# Designing a nanobody against a bacterial RNA-binding protein

The target, a bacterial RNA-binding protein: MSKRENDSISIEDLMQLFIKENNLTKGMQKIKIEETWSKMMGPGVATHTSAVKLQNKTLLIHLTSSVLREELSYGKEKIIKMMNEEIGEEIITKLMLV

The starting nanobody, numbered sequentially rather than by an antibody scheme: QVQLVESGGGLVQPGGSLRLSCVASGFTIGDYRMNWFRQAPGKEREFVAGVNGVVTTSYYADSVKGRFTVSRDDAKNTVYLQMNSLKPEDTGVYYCKRTPSRRYPDLWGQGTQVTVSS

All structures here are models, and their implications for binding are computed estimates that no experiment has tested.

## Variant 1

G30→S + R33→N + V54→I + Y59→F was predicted to be deleterious. These mutations in the binder's CDR1 and CDR2 loops removed a positive charge and made several modest changes in size and polarity. Neither the starting design nor the variant could be placed reliably on the target, so contacts offered no explanation. The starting design remained the parent.

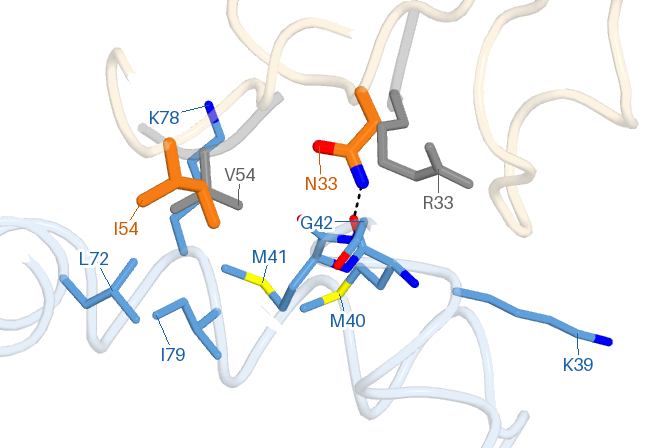
V54→I and R33→N near target M41, K78 and I79, with old side chains gray, new ones orange and target residues blue. These views use one predicted model apiece and draw its polar contacts as dashes; the text goes by what most predictions agree on, which may be fewer bonds.

## Variant 2

I29→V + N52→I + G53→P + S101→T produced a large increase in predicted affinity and became the parent. A well-defined binding mode emerged. In CDR2, I52 rested against target M41 and V45, while P53 lay against target M40 and M82. T101 in CDR3 only grazed target K39 and E86, and V29 in CDR1 made no consistent contact.

Isoleucine and proline plausibly suited this hydrophobic, methionine-rich patch better than asparagine and glycine, and proline may also have stiffened the loop. No mutation was tested alone, however.

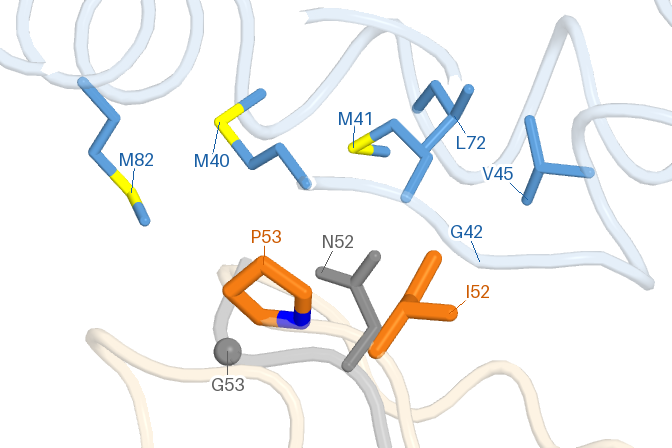
N52→I and G53→P near target M40, M41, V45 and M82.

## Variant 3

R102→Y was strongly disfavored by the calculation. In the parent, this CDR3 arginine lay against target E86 and G88 and used its backbone to hydrogen-bond with E86. With tyrosine, the model no longer settled on a binding mode. This single mutation suggested that a long, flexible, positive side chain suits this acidic part of the target better than an aromatic ring.

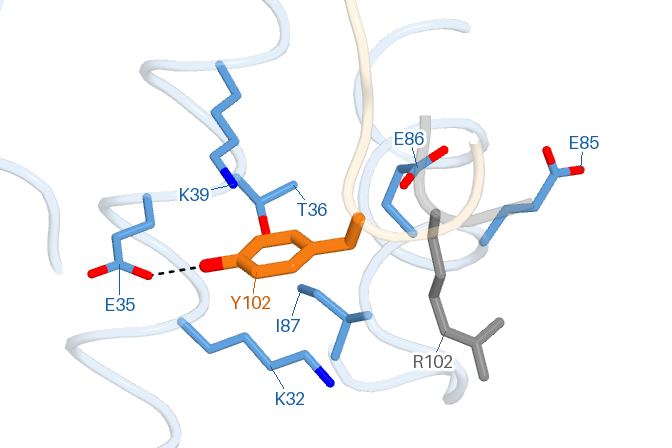
R102→Y near target E85, E86 and I87.

## Variant 4

D31→Y + R33→G + T57→S + T101→V had a large negative predicted effect. Binder D31 had formed a salt bridge with target K78, and R33 had hydrogen-bonded to the target K39 backbone while lying along M41 and G42. T57 had contacted target L68 and hydrogen-bonded to E71, whereas T101 was peripheral.

The variant had no dependable placement. Tyrosine cannot form the salt bridge and glycine has no side chain to replace arginine's reach, but the loss could not be assigned to either.

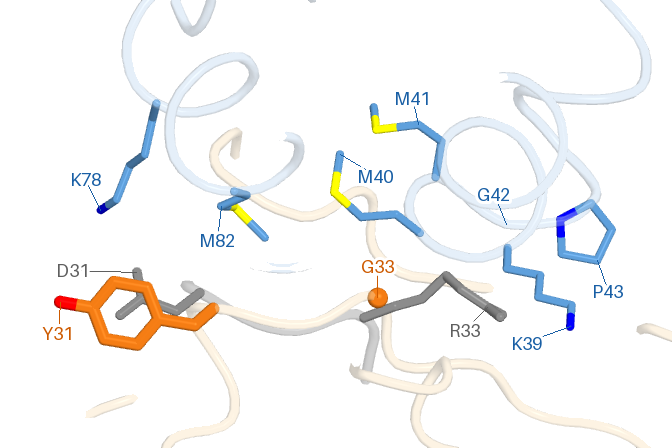
R33→G and D31→Y near target K39, M41, G42 and K78.

## Variant 5

With G30→Q + P53→A + T57→Y + Y59→L, predicted affinity fell sharply. The binder's position became uncertain, leaving no new contacts to interpret. Alanine offered less surface than P53 to target M40 and M82, and tyrosine may have crowded the space T57 occupied beside L68 and E71. The variant also replaced Y59, which had leaned on target P43, and G30, which had brushed K78.

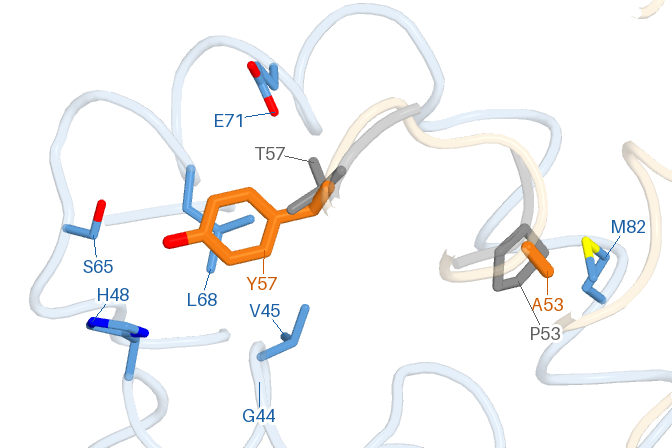
T57→Y and P53→A, laid onto the parent's pose, near target L68, E71 and M82.

## Variant 6

R33→L + Y59→S + T101→S + R103→Y was predicted to be strongly deleterious. No convincing complex was obtained. Leucine cannot donate the side-chain hydrogen bond that R33 offered the target K39 backbone, and serine lacks the ring that Y59 set against target P43. These seemed likelier causes than the CDR3 mutations, since T101 had made only slight contact and R103 none that persisted.

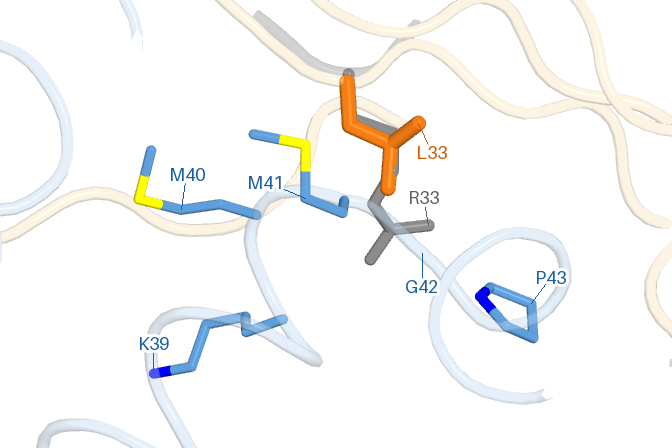
R33→L near target K39, M41 and G42.

## Variant 7

The calculation heavily disfavored P53→A + T57→L, and the defined binding mode again disappeared. Leucine gave up the hydrogen bond from T57 to target E71, though it could in principle suit the neighboring L68. Alanine gave up the proline ring that met target M40 and M82. The shared P53→A made proline loss a suspect here and in variant 5, but position 57 changed both times too.

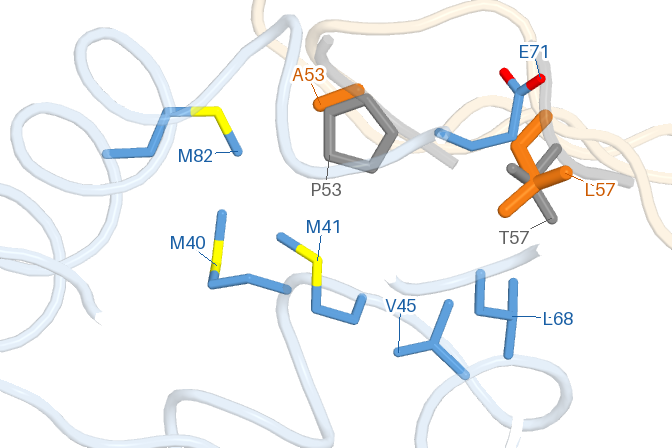
T57→L and P53→A near target M40, L68, E71 and M82.

## Variant 8

V55→G was predicted to be beneficial and was carried forward. The CDR2 valine had only skimmed target E71 and L72, and glycine retained a light touch on E71. The gains appeared at neighboring binder residues: T56 now hydrogen-bonded to target E71 through both backbone and side chain, and P53 also reached target M41.

Removing a little-used side chain probably let the loop settle closer, helped by glycine's wider range of backbone angles. A mutation can thus act mainly through its neighbors.

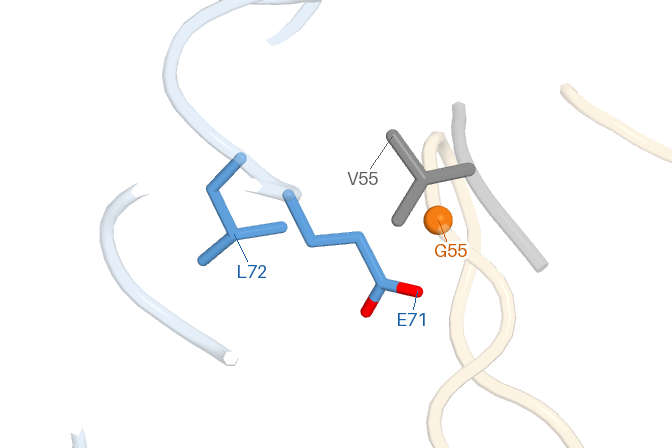
V55→G near target E71 and L72.

## Variant 9

D31→G + T56→V + P100→L + T101→K greatly decreased predicted affinity. The variant could not be positioned with confidence. Valine resembles threonine in shape but lacks the hydroxyl that T56 had offered target E71, and glycine removed the charge that paired D31 with target K78. In CDR3, larger side chains replaced P100 and T101, which had just reached target K39 and E86, respectively. Lost polar contacts or crowding could each have contributed.

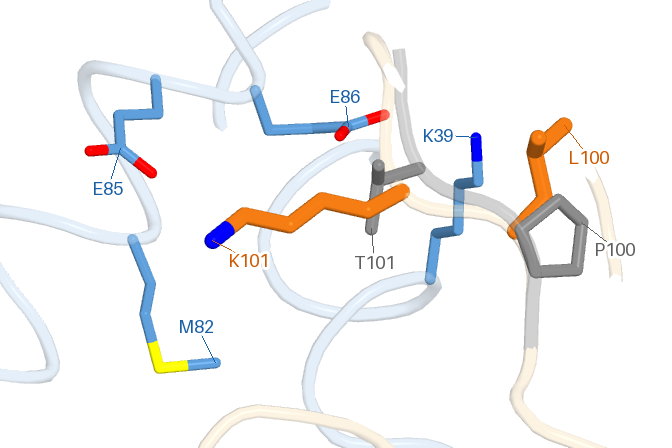
T101→K and P100→L, laid onto the parent's pose, near target K39 and E86.

## Variant 10

For P53→S + T57→S, the predicted effect was strongly negative. In the parent, P53 nestled among target M40, M41 and M82, and T57 hydrogen-bonded to E71 through backbone and side chain. The variant lacked a stable placement even though serine kept a hydroxyl at 57. Both mutations reduced nonpolar surface and loosened the backbone, which may have cost CDR2 its fit.

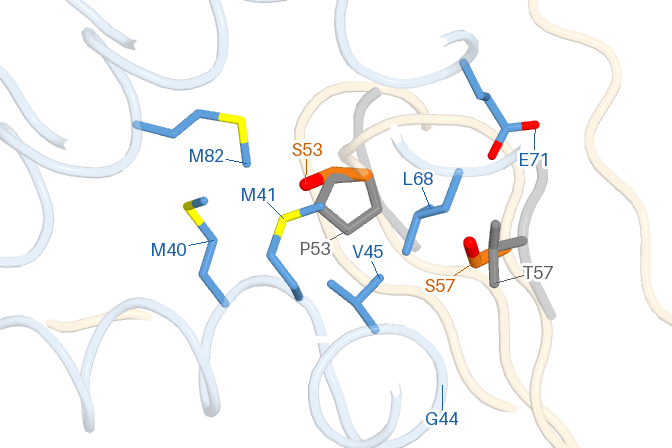
T57→S and P53→S, laid onto the parent's pose, near target M40, M41, E71 and M82.

## Variant 11

V54→A + G55→A + T57→N + Y59→P was strongly disfavored. This extensive change to CDR2 left the binding mode unresolved. V54 had sat against target G75, K78 and I79, and Y59 against P43 and G44, surfaces that smaller replacements would probably cover less well. Alanine also restricted the glycine lying near target E71, while asparagine altered the geometry available for the hydrogen bonds T57 had made there.

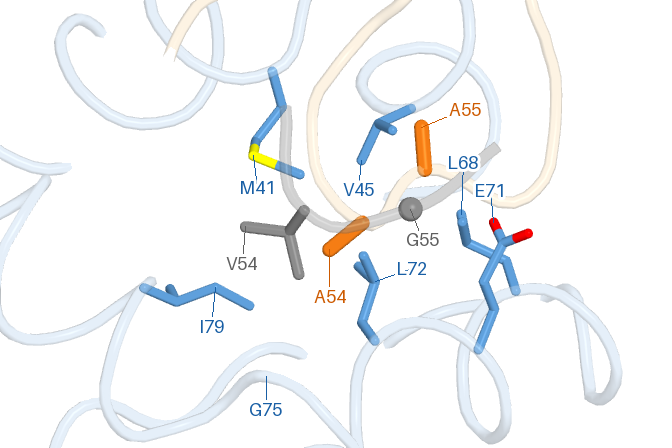
V54→A and G55→A, laid onto the parent's pose, near target E71, L72, G75 and I79.

## Variant 12

Predicted affinity dropped steeply with R33→K + P53→G. No reliable complex remained. Lysine preserved the charge of R33 but not the flat guanidinium group, and so may not have reproduced its contacts with the target K39 backbone, M41 and G42. Glycine removed the ring that met the target's methionines. Because proline was lost at the same time, the variant did not establish whether lysine alone would be tolerated.

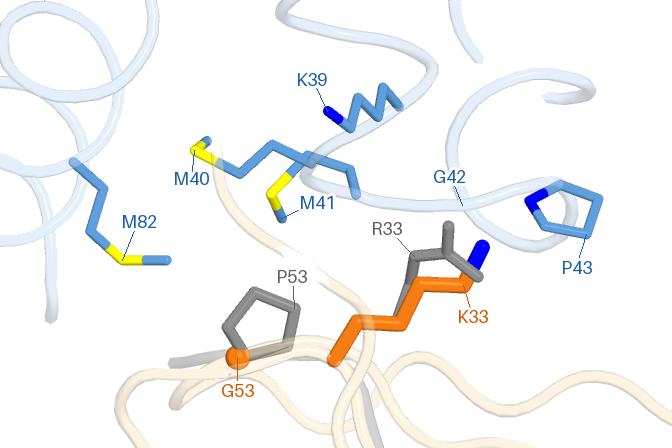
R33→K and P53→G, laid onto the parent's pose, near target K39, M40, M41 and M82.

## Variant 13

Y32→F + T57→I increased predicted affinity, giving a new parent. Binder residue 32 had no lasting target contact in either form. At 57, hydrogen bonds to target E71 gave way to nonpolar contact with L68, E71 and L72. Isoleucine keeps threonine's β-branching, absent from the earlier replacements, and adds hydrophobic surface that plausibly suits these leucines. A structural contribution from F32 remained possible.

The interface also shifted. The backbones of binder G30 and P53 gained hydrogen bonds to target K78, and V54 reached M82. Meanwhile, D31 lost its salt bridge to K78, R33 left M41, and I52 left V45. Neither that salt bridge nor the hydrogen bonds at 57 were therefore indispensable in the models.

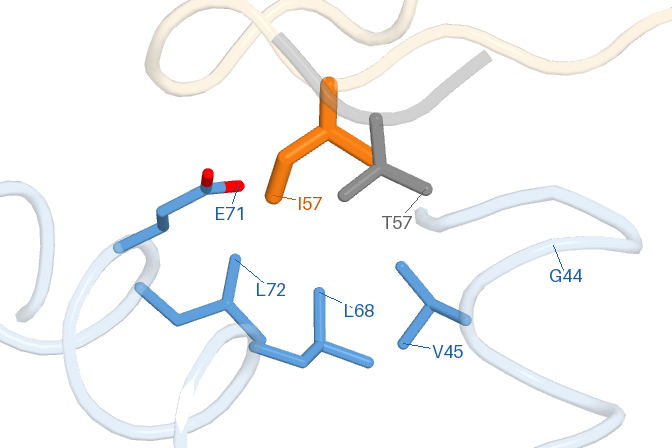
T57→I near target L68, E71 and L72.

## Variant 14

Y104→N was predicted to be neutral, and the parent was kept. Neither side chain at this CDR3 position engaged the target consistently, which fitted the tolerance of a considerable change in size and polarity.

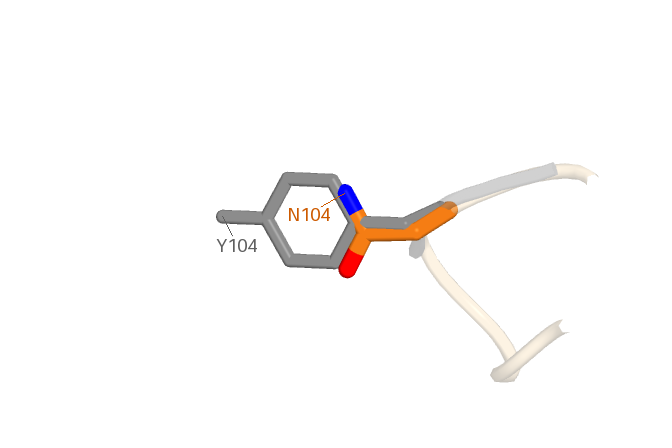
Y104→N, with no target residue close enough to be drawn.

## Variant 15

I52→L + Y59→Q had a large negative predicted effect. L52 still met target M41, and Q59 exchanged the tyrosine's contact with P43 for a hydrogen bond to the M41 backbone. Elsewhere, binder R33 lost both its hydrogen bond to the target K39 backbone and its contact with G42, while V54 traded M82 for K78. The new hydrogen bond apparently could not offset the disturbance to neighboring contacts.

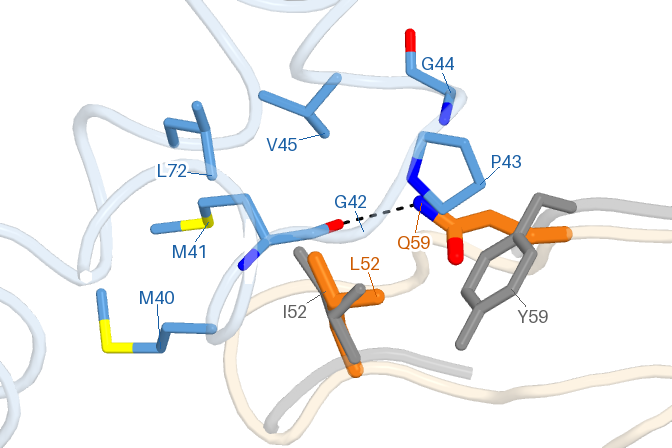
Y59→Q and I52→L near target M41, G42 and P43.

## Variant 16

P100→Q + R102→Y was predicted to be highly deleterious. Q100, like the proline, made only glancing contact with target K39. Y102 lay against target K32 and E86 and kept its backbone hydrogen bond to E86, but the arginine's bond to the E85 backbone was gone. Binder V54 also lost target M82. Together with variant 3, this supported a preference for arginine at 102, although Q100 may have added to the cost.

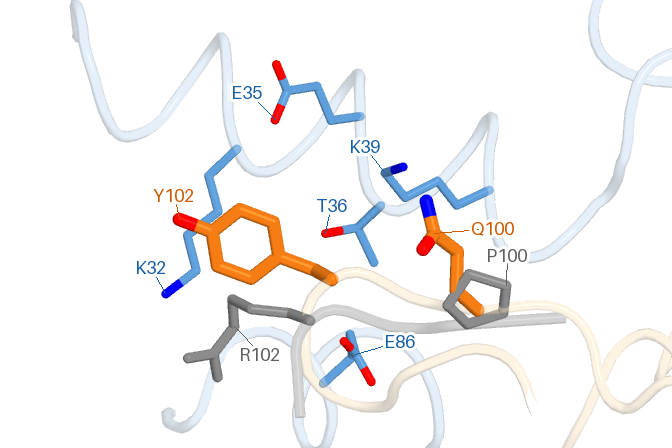
R102→Y and P100→Q, with the old binder laid onto the new pose, near target K32, K39 and E86.

## Variant 17

T99→E + D106→E was favored by the calculation and became the parent. Neither CDR3 position made sustained contact with the target before or after, so the contacts did not explain the gain. The added negative charge or longer side chains might have influenced loop shape, but that is conjecture.

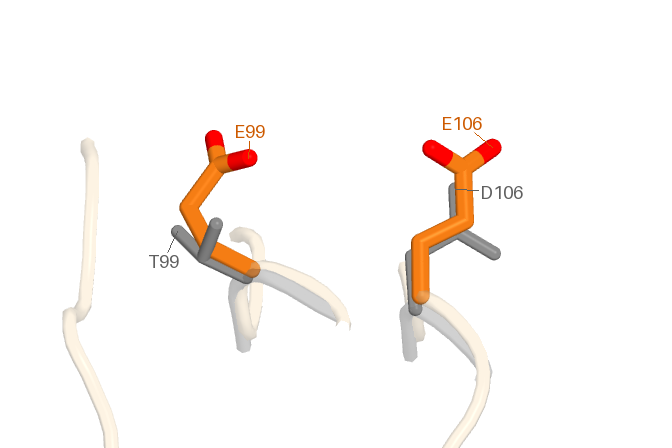
T99→E and D106→E, with no target residue close enough to be drawn.

## Variant 18

D31→G + I52→S decreased predicted affinity. Residue 31 remained marginal, with glycine brushing target K78 and M82 where aspartate had brushed K78. S52 only grazed target M41 and V45, replacing the firm contact of isoleucine with M41.

Binder P53 gained contact with target M40 and M41, and V54 shifted from M82 to K78, but the backbone hydrogen bonds from G30 and P53 to K78 were lost. A small polar residue at 52 may have supported the loop less well on this hydrophobic patch.

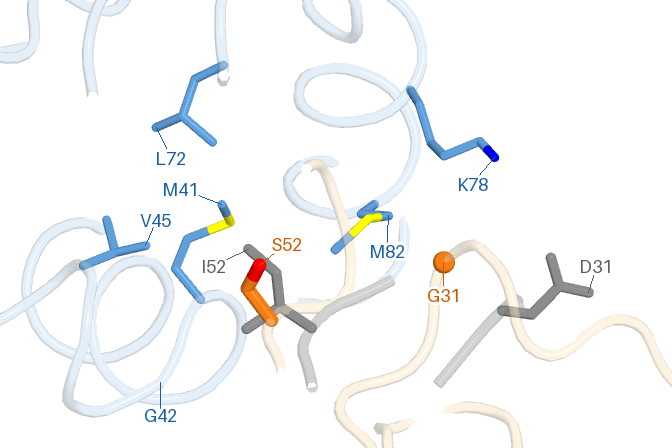
I52→S and D31→G near target M41, V45, K78 and M82.

## Variant 19

R33→M + I52→R + I57→L + Y59→E caused a large decrease in predicted affinity. M33 touched target M40 but lost the arginine's contacts with the K39 backbone and G42. R52 still lay against target M41, now bringing a charge to a nonpolar surface. L57 retained target E71 and L72 but not L68, and E59 kept P43 while adding a hydrogen bond to the G44 backbone.

Binder T56 gained a hydrogen bond to target E71, whereas V54 lost M82 and R102 lost its bond to the E86 backbone. As in variant 15, new polar contacts seemed insufficient to repay a poorer overall fit.

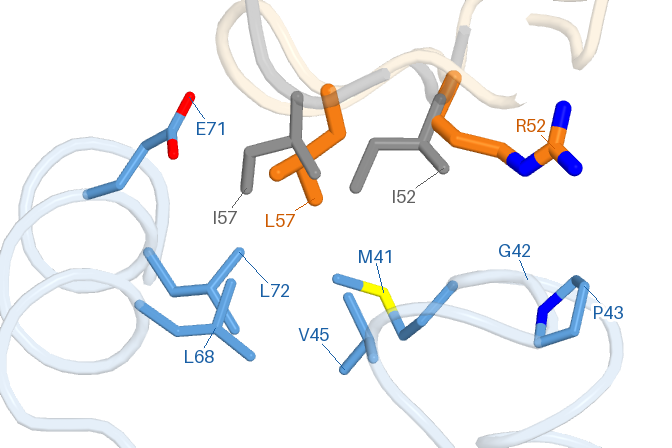
I57→L and I52→R near target M41, L68, E71 and L72.

## What this target wants from a binder

The best design was variant 17, which accumulated the mutations of variants 2, 8 and 13 along with its own. It had a confidently modeled interface and far higher predicted affinity than the start.

Its sequence: QVQLVESGGGLVQPGGSLRLSCVASGFTVGDFRMNWFRQAPGKEREFVAGVIPVGTISYYADSVKGRFTVSRDDAKNTVYLQMNSLKPEDTGVYYCKREPTRRYPELWGQGTQVTVSS

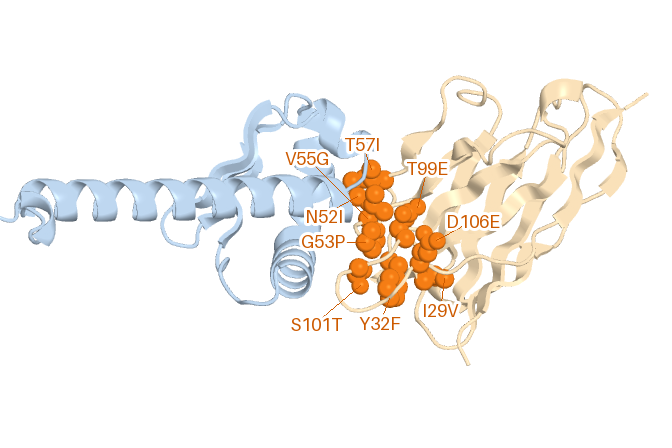
The whole final complex, with the target pale blue, the binder pale orange and side chains that differ from the start as orange spheres.

The predictions favor a compact, hydrophobic CDR2 against the target's helices: I52 on M41, P53 on M82, V54 on I79 and M82, and I57 on L68, E71 and L72. They also favor glycine at binder position 55, probably for loop geometry, and the Y59 ring against target P43.

Around this core, they favor hydrogen bonds involving backbone atoms. Binder R33 reaches the target K39 backbone, and R102 reaches the backbones of E85 and E86, so both positions appear to suit a long, positive donor. The backbones of binder G30 and P53 engage target K78. E99 and E106 were favored as a pair, without a visible interface role.

The calculations argue against tyrosine at 102, replacing P53 or R33, placing polar or charged residues at 52, and trading Y59 for a new hydrogen bond. Only the first of these was tested alone, so the rest are inferences from combined mutations.